# Side-chain chemistry at a nanobody interface with a DUF1036 protein

A binding site built mostly from β-strands poses a mixed chemical problem: its backbone groups need hydrogen-bond partners, while charged and nonpolar side chains lie close together and favor different neighbors. Here the site belongs to a DUF1036 domain-containing protein from unclassified Alphaproteobacteria, and the binder is a nanobody. Each reported effect is computed from a predicted structure, and neither structures nor effects are measured.

Target sequence: MLLSALAGMVVAADLPAAAQSQTPATAPDGFRVCNLTGGEVEVAKALNVKGKSGDPNDIISEGWYKFAAGECAMLWTGKLKYRYYLLYAQNKKTKQEWAGEHWICVSREPFTIRKGICDASQYRRRFFQVDTGKKDSWTQNLRP

Starting nanobody: EVQLVESGGGLVQAGGSLRLSCVASGIDISFHNMAWYRQPPGNERDWVATILFRNTAYADSVKGRFTVSRDNAKNTLYLQMNSLEPEDTATYYCWDGFNDIWGQGTLVTVSS

Predicted starting complex, target first:
């Protein structure tokens, strides 16, 4: 049960994401991802940022970050600048996915993709949105 | 003000080695998709090598001879180039994929 794994984070009346979001005050600021599974997980990150071209809905996606079992890494360093972040994760051996509703371009080779239109060598994956509540830091756990 | 500054280029004889550096300022490159490209004289810019976290990839023409790496404490990207050939002569550029920023380049000339 995921609730029991997060049991120390039960909050009362006005929570959306508070139970998942708290990082210790001594930890460095940033967006951390932890692979709490027993196998390797590949992660793609994405962010909707105001583009240099003036397009306010530019999506930048970047991957693949390969996380060994139990490994954590900071995918965005420093105080978080945005409320909403996007992730997609997969275990290619078991075919387990951590996914949501946002179709965003990715590629098989290491990539950075700046527009929402996939070229011929690219394909889409369903990213899930993380609402950080405008916190300075976030830890996103990937569980079995 | 994000900057990438390459260094380490120069004249080297065939079979020799060089190590290029790309020092980043204004950003932490530890988790960015970073790459080296090269532009031979009179030609277009060609991809050479990429590093993202622990994932690396290389152009076929440099596999086994070139190694891309990163020193997070110095915020610096490296390209170790061994067994250099005259065809490796080019201006080498550092690229930050996340910010779409290029350095000014460093010239490598490999003599026969």
């Amino acid at each position: 049960m995921l609730l029991s794994a997060l049991a120390g984070m039960v909050v009362a009346a006005d929570l959306p994401a508070a139970a998942q979001s708290q990082t210790p005050a001594t930890a460095p600021d940033g967006f951390r991802v932890c692979n709490l599974t027993g196998g390797e997980v590949e992660v793609a990150k994405a962010l909707n940022v105001k583009g240099k071209s003036g397009d306010p809905n530019d999506i930048i996606s970047e991957g693949w970050y390969k996380f060994a079992a139990g490994e954590c890494a900071m995918l965005w360093t420093g105080k978080l600048k945005y409320r909403y972040y996007l992730l997609y994760a997969q275990n290619k051996k078991t075919k387990q996915e951590w996914a949501g509703e946002h179709w965003i371009c990715v590629s098989r080779e290491p990539f950075t993709i700046r527009k929402g239109i996939c070229d011929a060598s690219q394909y889409r994956r369903r990213f899930f949105q993380v609402d950080t509540g405008k916190k300075d830091s976030w830890t996103q756990n990937l569980r079995p | 003000e994000v900057q990438l500054v390459e260094s380490g280029g120069g004249l080297v004889q065939a079979g020799g080695s060089l190590r290029l550096s790309c020092v980043a300022s204004g950003i932490d490159i530890s988790f960015h998709n970073m790459a080296w490209y090269r532009q031979p004289p009179g030609n277009e810019r060609d991809w050479v090598a990429t590093i993202l976290f622990r994932n690396t990839a290389y152009a076929d023409s440099v596999k086994g001879r070139f190694t891309v790496s990163r020193d997070n404490a110095k915020n610096t990207l490296y390209l170790q180039m061994n067994s250099l050939e005259p065809e490796d002569t080019a201006t080498y550029y550092c690229w930050d994929g996340f910010n779409d920023i290029w350095g000014q380049g460093t010239l490598v000339t490999v003599s026969s």

Numbering runs sequentially along each chain and follows no antibody convention. All three binding loops take part at the outset. CDR1 meets target E62, Y65, M74, T77 and T112; CDR2 lies along target E62 to K66 and reaches E71, A73 and P110; CDR3 touches target I60, E62 and R114. Each step makes one or two swaps in the incumbent, the best design up to that point.

## 1. N33→K

Our model estimates that N33→K in CDR1 diminishes binding. The asparagine packs on target E62, bonds to it through the backbone and also hydrogen-bonds to target T112. Lysine might seem a natural partner for the glutamate, but the variant has no reliable pose. A long, charged chain probably fits poorly where a short amide serves. The starting design remains the incumbent.

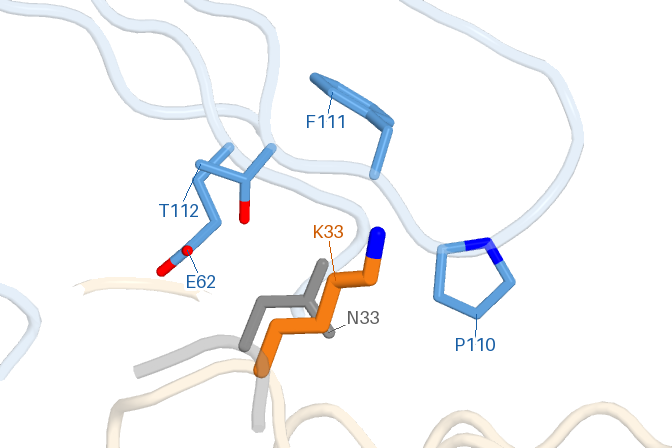
N33→K near target E62, P110, F111 and T112, with the old side chain gray, the new one orange and the target's residues blue. In every panel, a dashed line is a polar contact in that particular model; only those that persist from model to model count as bonds in the text.

## 2. N33→Y + G97→T

Predicted binding by the N33→Y + G97→T variant trails far behind the incumbent's. Binder G97, in CDR3, normally makes a backbone hydrogen bond to target R114. Both swaps add bulk at hydrogen-bonding positions, and no dependable complex emerges. Crowding is plausible, but neither swap can be blamed individually.

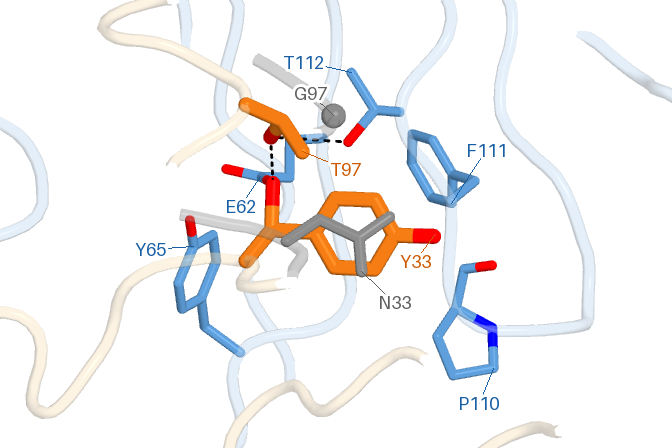
N33→Y + G97→T, shown with target E62, Y65, P110, F111 and T112.

## 3. N33→K + D100→Y

With N33→K + D100→Y, the modelled grip on the target loosens sharply. The pose is again uncertain. Because the loss exceeds that of the lysine alone, the tyrosine may add a cost of its own, perhaps by removing the negative charge that binder D100 holds against target R114.

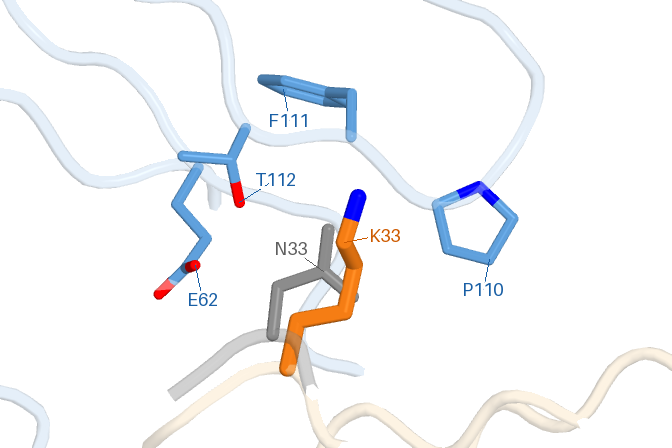
The N33→K swap among target E62, P110, F111 and T112.

## 4. F98→W

Our model estimates that F98→W in CDR3 greatly boosts binding. Phenylalanine packs on target I60 and E62. Tryptophan keeps those contacts and the backbone hydrogen bond to target R114, while also reaching target K45, L47 and W76. The larger indole appears to cover nonpolar surface that the phenyl ring leaves unused, including the carbon portions of charged side chains. This variant becomes the incumbent.

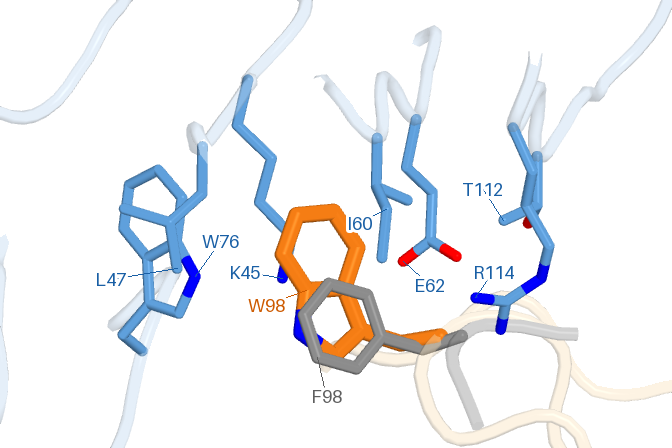
F98→W with target K45, L47, I60, E62, W76 and R114.

## 5. F31→W

Computed binding by the F31→W variant resembles that of the incumbent. Either ring at this CDR1 position packs on target A73 and M74, and the backbone bonds to target Y65 in both cases. Tryptophan adds a contact with target T77 to no evident benefit, so extra aromatic surface does not pay everywhere. Phenylalanine stays.

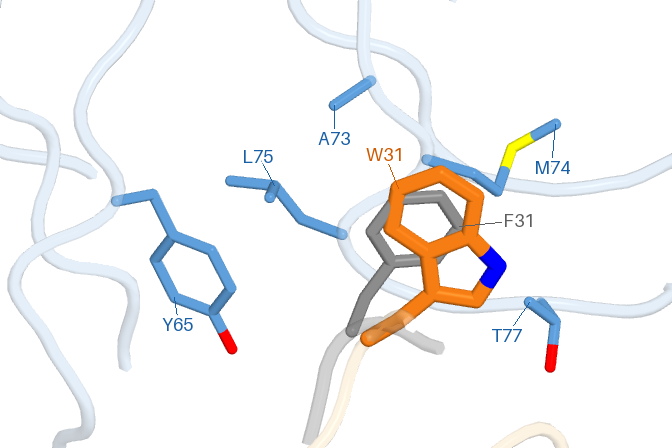
F31→W beside target Y65, A73, M74, L75 and T77.

## 6. L52→F

The predicted grip of the L52→F variant loosens drastically. This CDR2 leucine lies against target E62, G63 and Y65, and with phenylalanine the nanobody cannot be placed with confidence. Packing over a glycine brings a side chain close to the target's backbone, where there may be no room for a rigid ring.

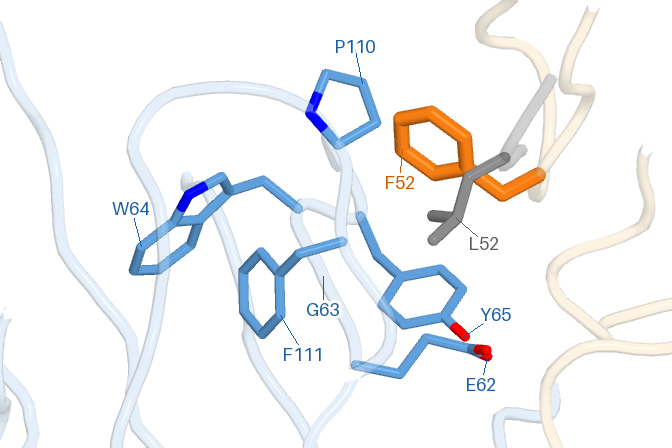
L52→F against target E62, G63, W64 and Y65.

## 7. R54→K

By our model's estimate, R54→K in CDR2 leaves binding essentially unchanged. Lysine preserves the salt bridge with target E71 but drops arginine's hydrogen bond to the backbone of target K66. That bond thus seems dispensable when the charge pair survives. The incumbent keeps its arginine.

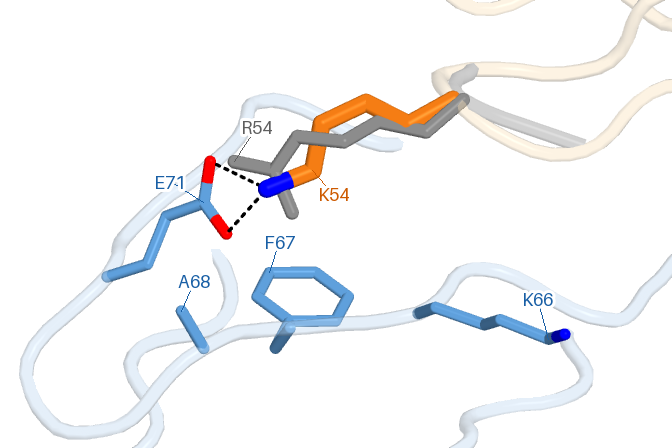
R54→K alongside target K66, F67, A68 and E71.

## 8. D28→N

Expected binding by the D28→N variant is about level with the incumbent's. The CDR1 aspartate rests on target T77, whereas asparagine only grazes it. Neither the negative charge nor this peripheral contact appears to matter much, and the swap is not retained.

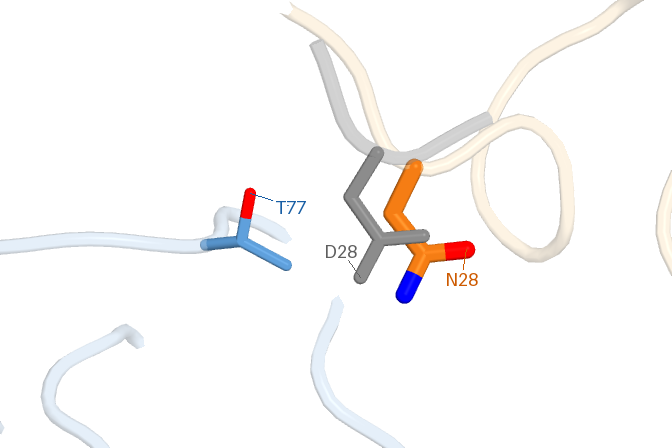
D28→N next to target T77.

## 9. D28→Y + L52→F

The modelled hold of the D28→Y + L52→F variant weakens severely. No trustworthy pose remains to show whether tyrosine can take over the contact with target T77. L52→F causes a large loss by itself, so this step says little about position 28 of the binder.

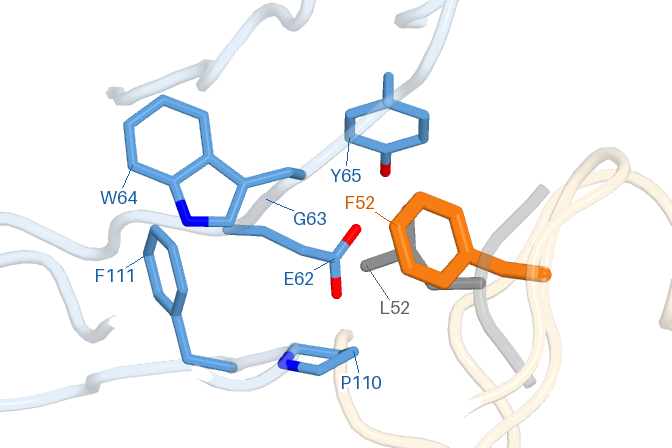
The L52→F swap near target E62, G63, W64 and Y65.

## 10. L52→F + W98→R

Our model estimates that L52→F + W98→R greatly diminishes binding. The complex is too uncertain to interpret. Arginine would replace the indole with a positive charge near target L47, I60 and W76, which looks unfavorable, but the accompanying phenylalanine is enough to account for the result.

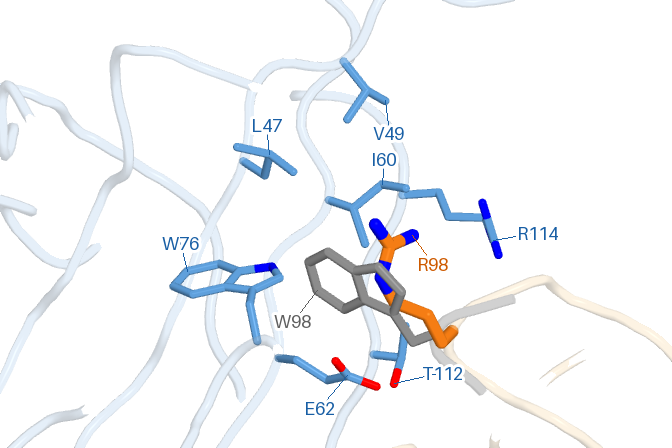
The W98→R swap with target L47, I60, E62, W76 and R114.

## 11. D100→M

Predicted binding by the D100→M variant falls short of the incumbent's. Methionine still packs on target R114, and binder F31 picks up target T77, so lost packing is not the explanation. More likely, aspartate offers the arginine an electrostatic attraction that a neutral chain cannot, even without a defined salt bridge. This reading also fits step 3.

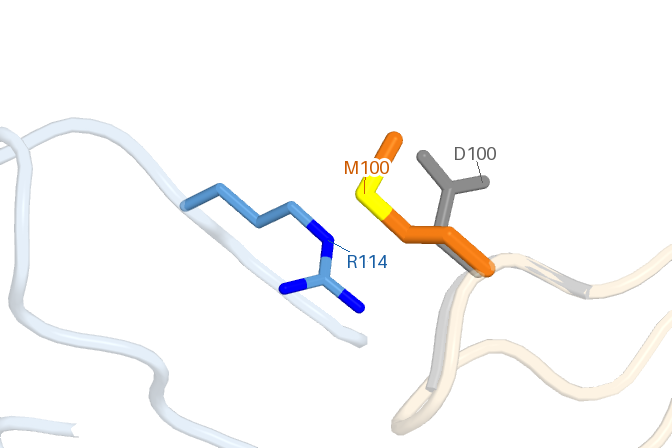
D100→M beside target R114.

## 12. W98→P

The computed grip of the W98→P variant loosens. Proline retains the backbone hydrogen bond to target R114 and the packing on target E62, but gives up target K45, L47, I60 and W76. A new contact between binder L52 and target W64 does not compensate. As in step 4, the position seems to reward broad nonpolar coverage.

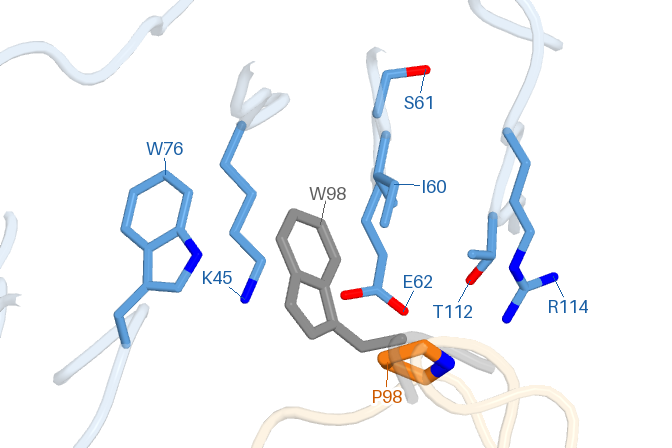
W98→P among target K45, I60, E62, W76 and R114.

## 13. N33→L + F53→D

Our model estimates that N33→L + F53→D cuts binding steeply. Leucine cannot make a side-chain hydrogen bond to target T112. Aspartate removes a CDR2 ring that packs on target Y65, K66, E71 and A73, and puts an acid near that glutamate. Either could be costly, and there is no credible pose to help separate them.

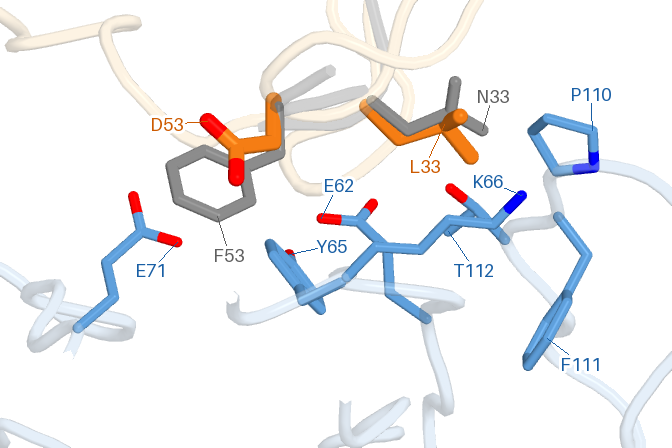
N33→L + F53→D laid onto the earlier design's pose, with target E62, Y65, K66, E71 and T112.

## 14. F31→V

Modelled binding by the F31→V variant surpasses that of the incumbent. Valine keeps the backbone hydrogen bond to target Y65 and the packing on target M74, but no longer touches target A73. Elsewhere, binder W98 gains target S61. The contacts do not fully explain the gain; since tryptophan is neutral here, a compact β-branched residue may simply seat the loop better than either ring. The valine joins W98 in the new incumbent.

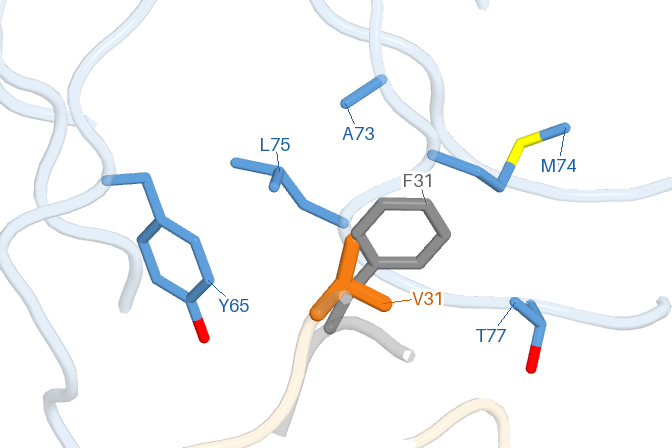
F31→V near target Y65, A73, M74, L75 and T77.

## 15. F53→L

The predicted grip of the F53→L variant slackens. In the incumbent, the ring spans target Y65, K66, F67, E71 and A73; leucine loses K66 and E71. Binder V31 gains contacts with target K45, L75 and T77, while binder N55 and W98 lose target P110 and S61, respectively. Hydrophobicity alone seems insufficient without the ring's reach, and phenylalanine stays.

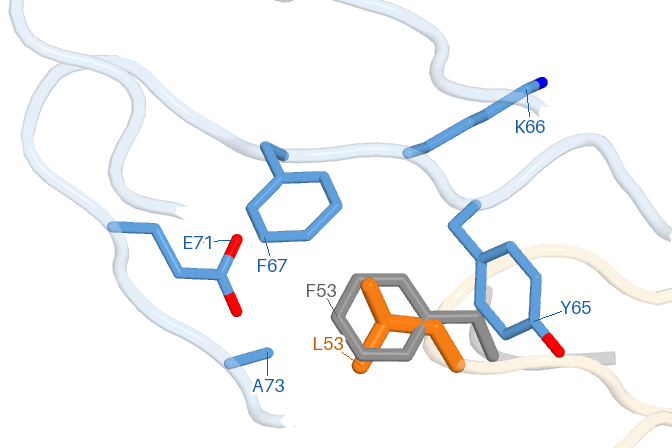
F53→L with target Y65, K66, F67, E71 and A73.

## 16. S30→R + T56→I

Our model estimates that S30→R + T56→I boosts binding. Neither position, in CDR1 and CDR2 respectively, touches the target consistently before or after. Binder V31 gains a backbone hydrogen bond to target K45, while binder L52, N55 and W98 lose their respective contacts with target E62, P110 and S61. An indirect effect on the loops is possible, but neither swap can be credited alone. Both are carried forward.

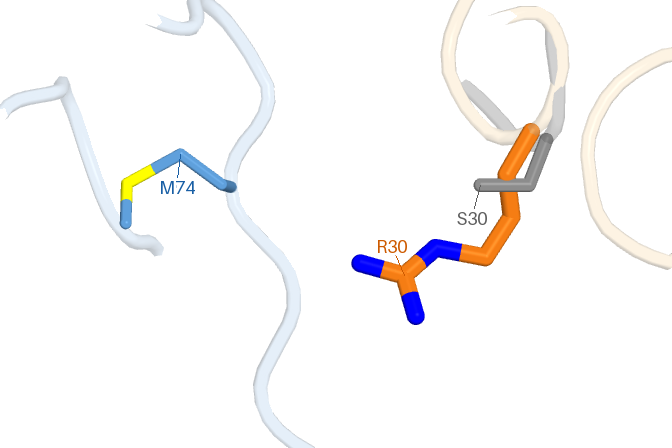
The S30→R swap, drawn with target M74.

## 17. H32→L

Computed binding by the H32→L variant trails that of the incumbent. The CDR1 histidine only brushes target E62 and Y65, and leucine is similarly marginal against target K45 and E62. However, the contact changes of step 16 reverse, including loss of the bond from binder V31 to target K45. Histidine may therefore help by positioning its neighbors, and it is kept.

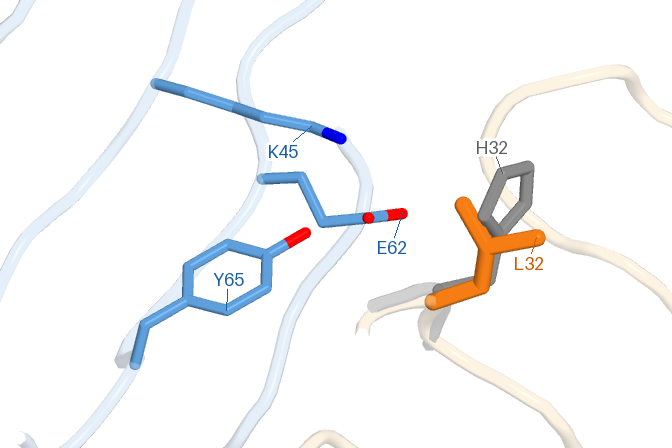
H32→L near target K45, E62 and Y65.

## 18. F53→V

The expected grip of the F53→V variant loosens markedly. Of the ring's partners, valine reaches only target Y65, and binder W98 also loses target A46. New contacts from binder V31, L52 and R54 do not make up the deficit. The decline from phenylalanine through leucine to valine suggests that this position needs a side chain broad enough to span the patch.

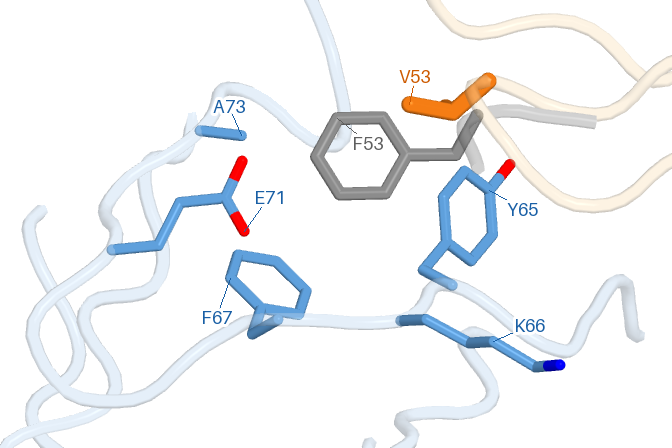
F53→V beside target Y65, K66, F67, E71 and A73.

## The resulting design

The best design overall is the incumbent from step 16, carrying S30→R + F31→V + T56→I + F98→W. Its interface is modelled with confidence, and its predicted binding far exceeds that of the start.

Final nanobody: EVQLVESGGGLVQAGGSLRLSCVASGIDIRVHNMAWYRQPPGNERDWVATILFRNIAYADSVKGRFTVSRDNAKNTLYLQMNSLEPEDTATYYCWDGWNDIWGQGTLVTVSS

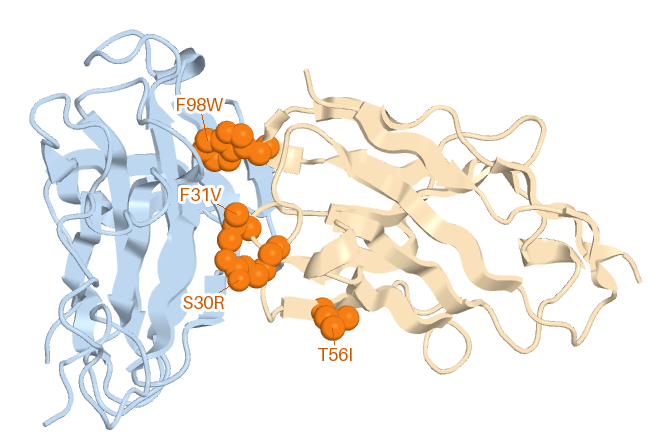
The whole final complex, with the target pale blue, the binder pale orange and side chains that differ from the start as orange spheres.

## What this target wants from a binder

The predictions favor two aromatic anchors: tryptophan at binder position 98, covering target K45, A46, L47, I60, E62 and W76, and phenylalanine at 53, spanning target Y65, K66, F67, E71 and A73. Elsewhere they favor more compact residues: leucine at 52 over target G63 and Y65, asparagine at 33 against target E62 and T112, and valine at 31, which packs on target M74 and L75 while its backbone bonds to target K45 and Y65.

Complementary charges appear to suit the site, with aspartate at binder position 100 beside target R114 and either arginine or lysine at 54 facing target E71. Away from the main contacts, the predictions prefer histidine to leucine at 32 and support R30 and I56 as a pair, while 28 accepts aspartate or asparagine.

The changes to avoid, on this computed evidence, are shrinking either anchor, placing phenylalanine at 52 or lysine at 33, and trading the acid at 100 for a nonpolar chain.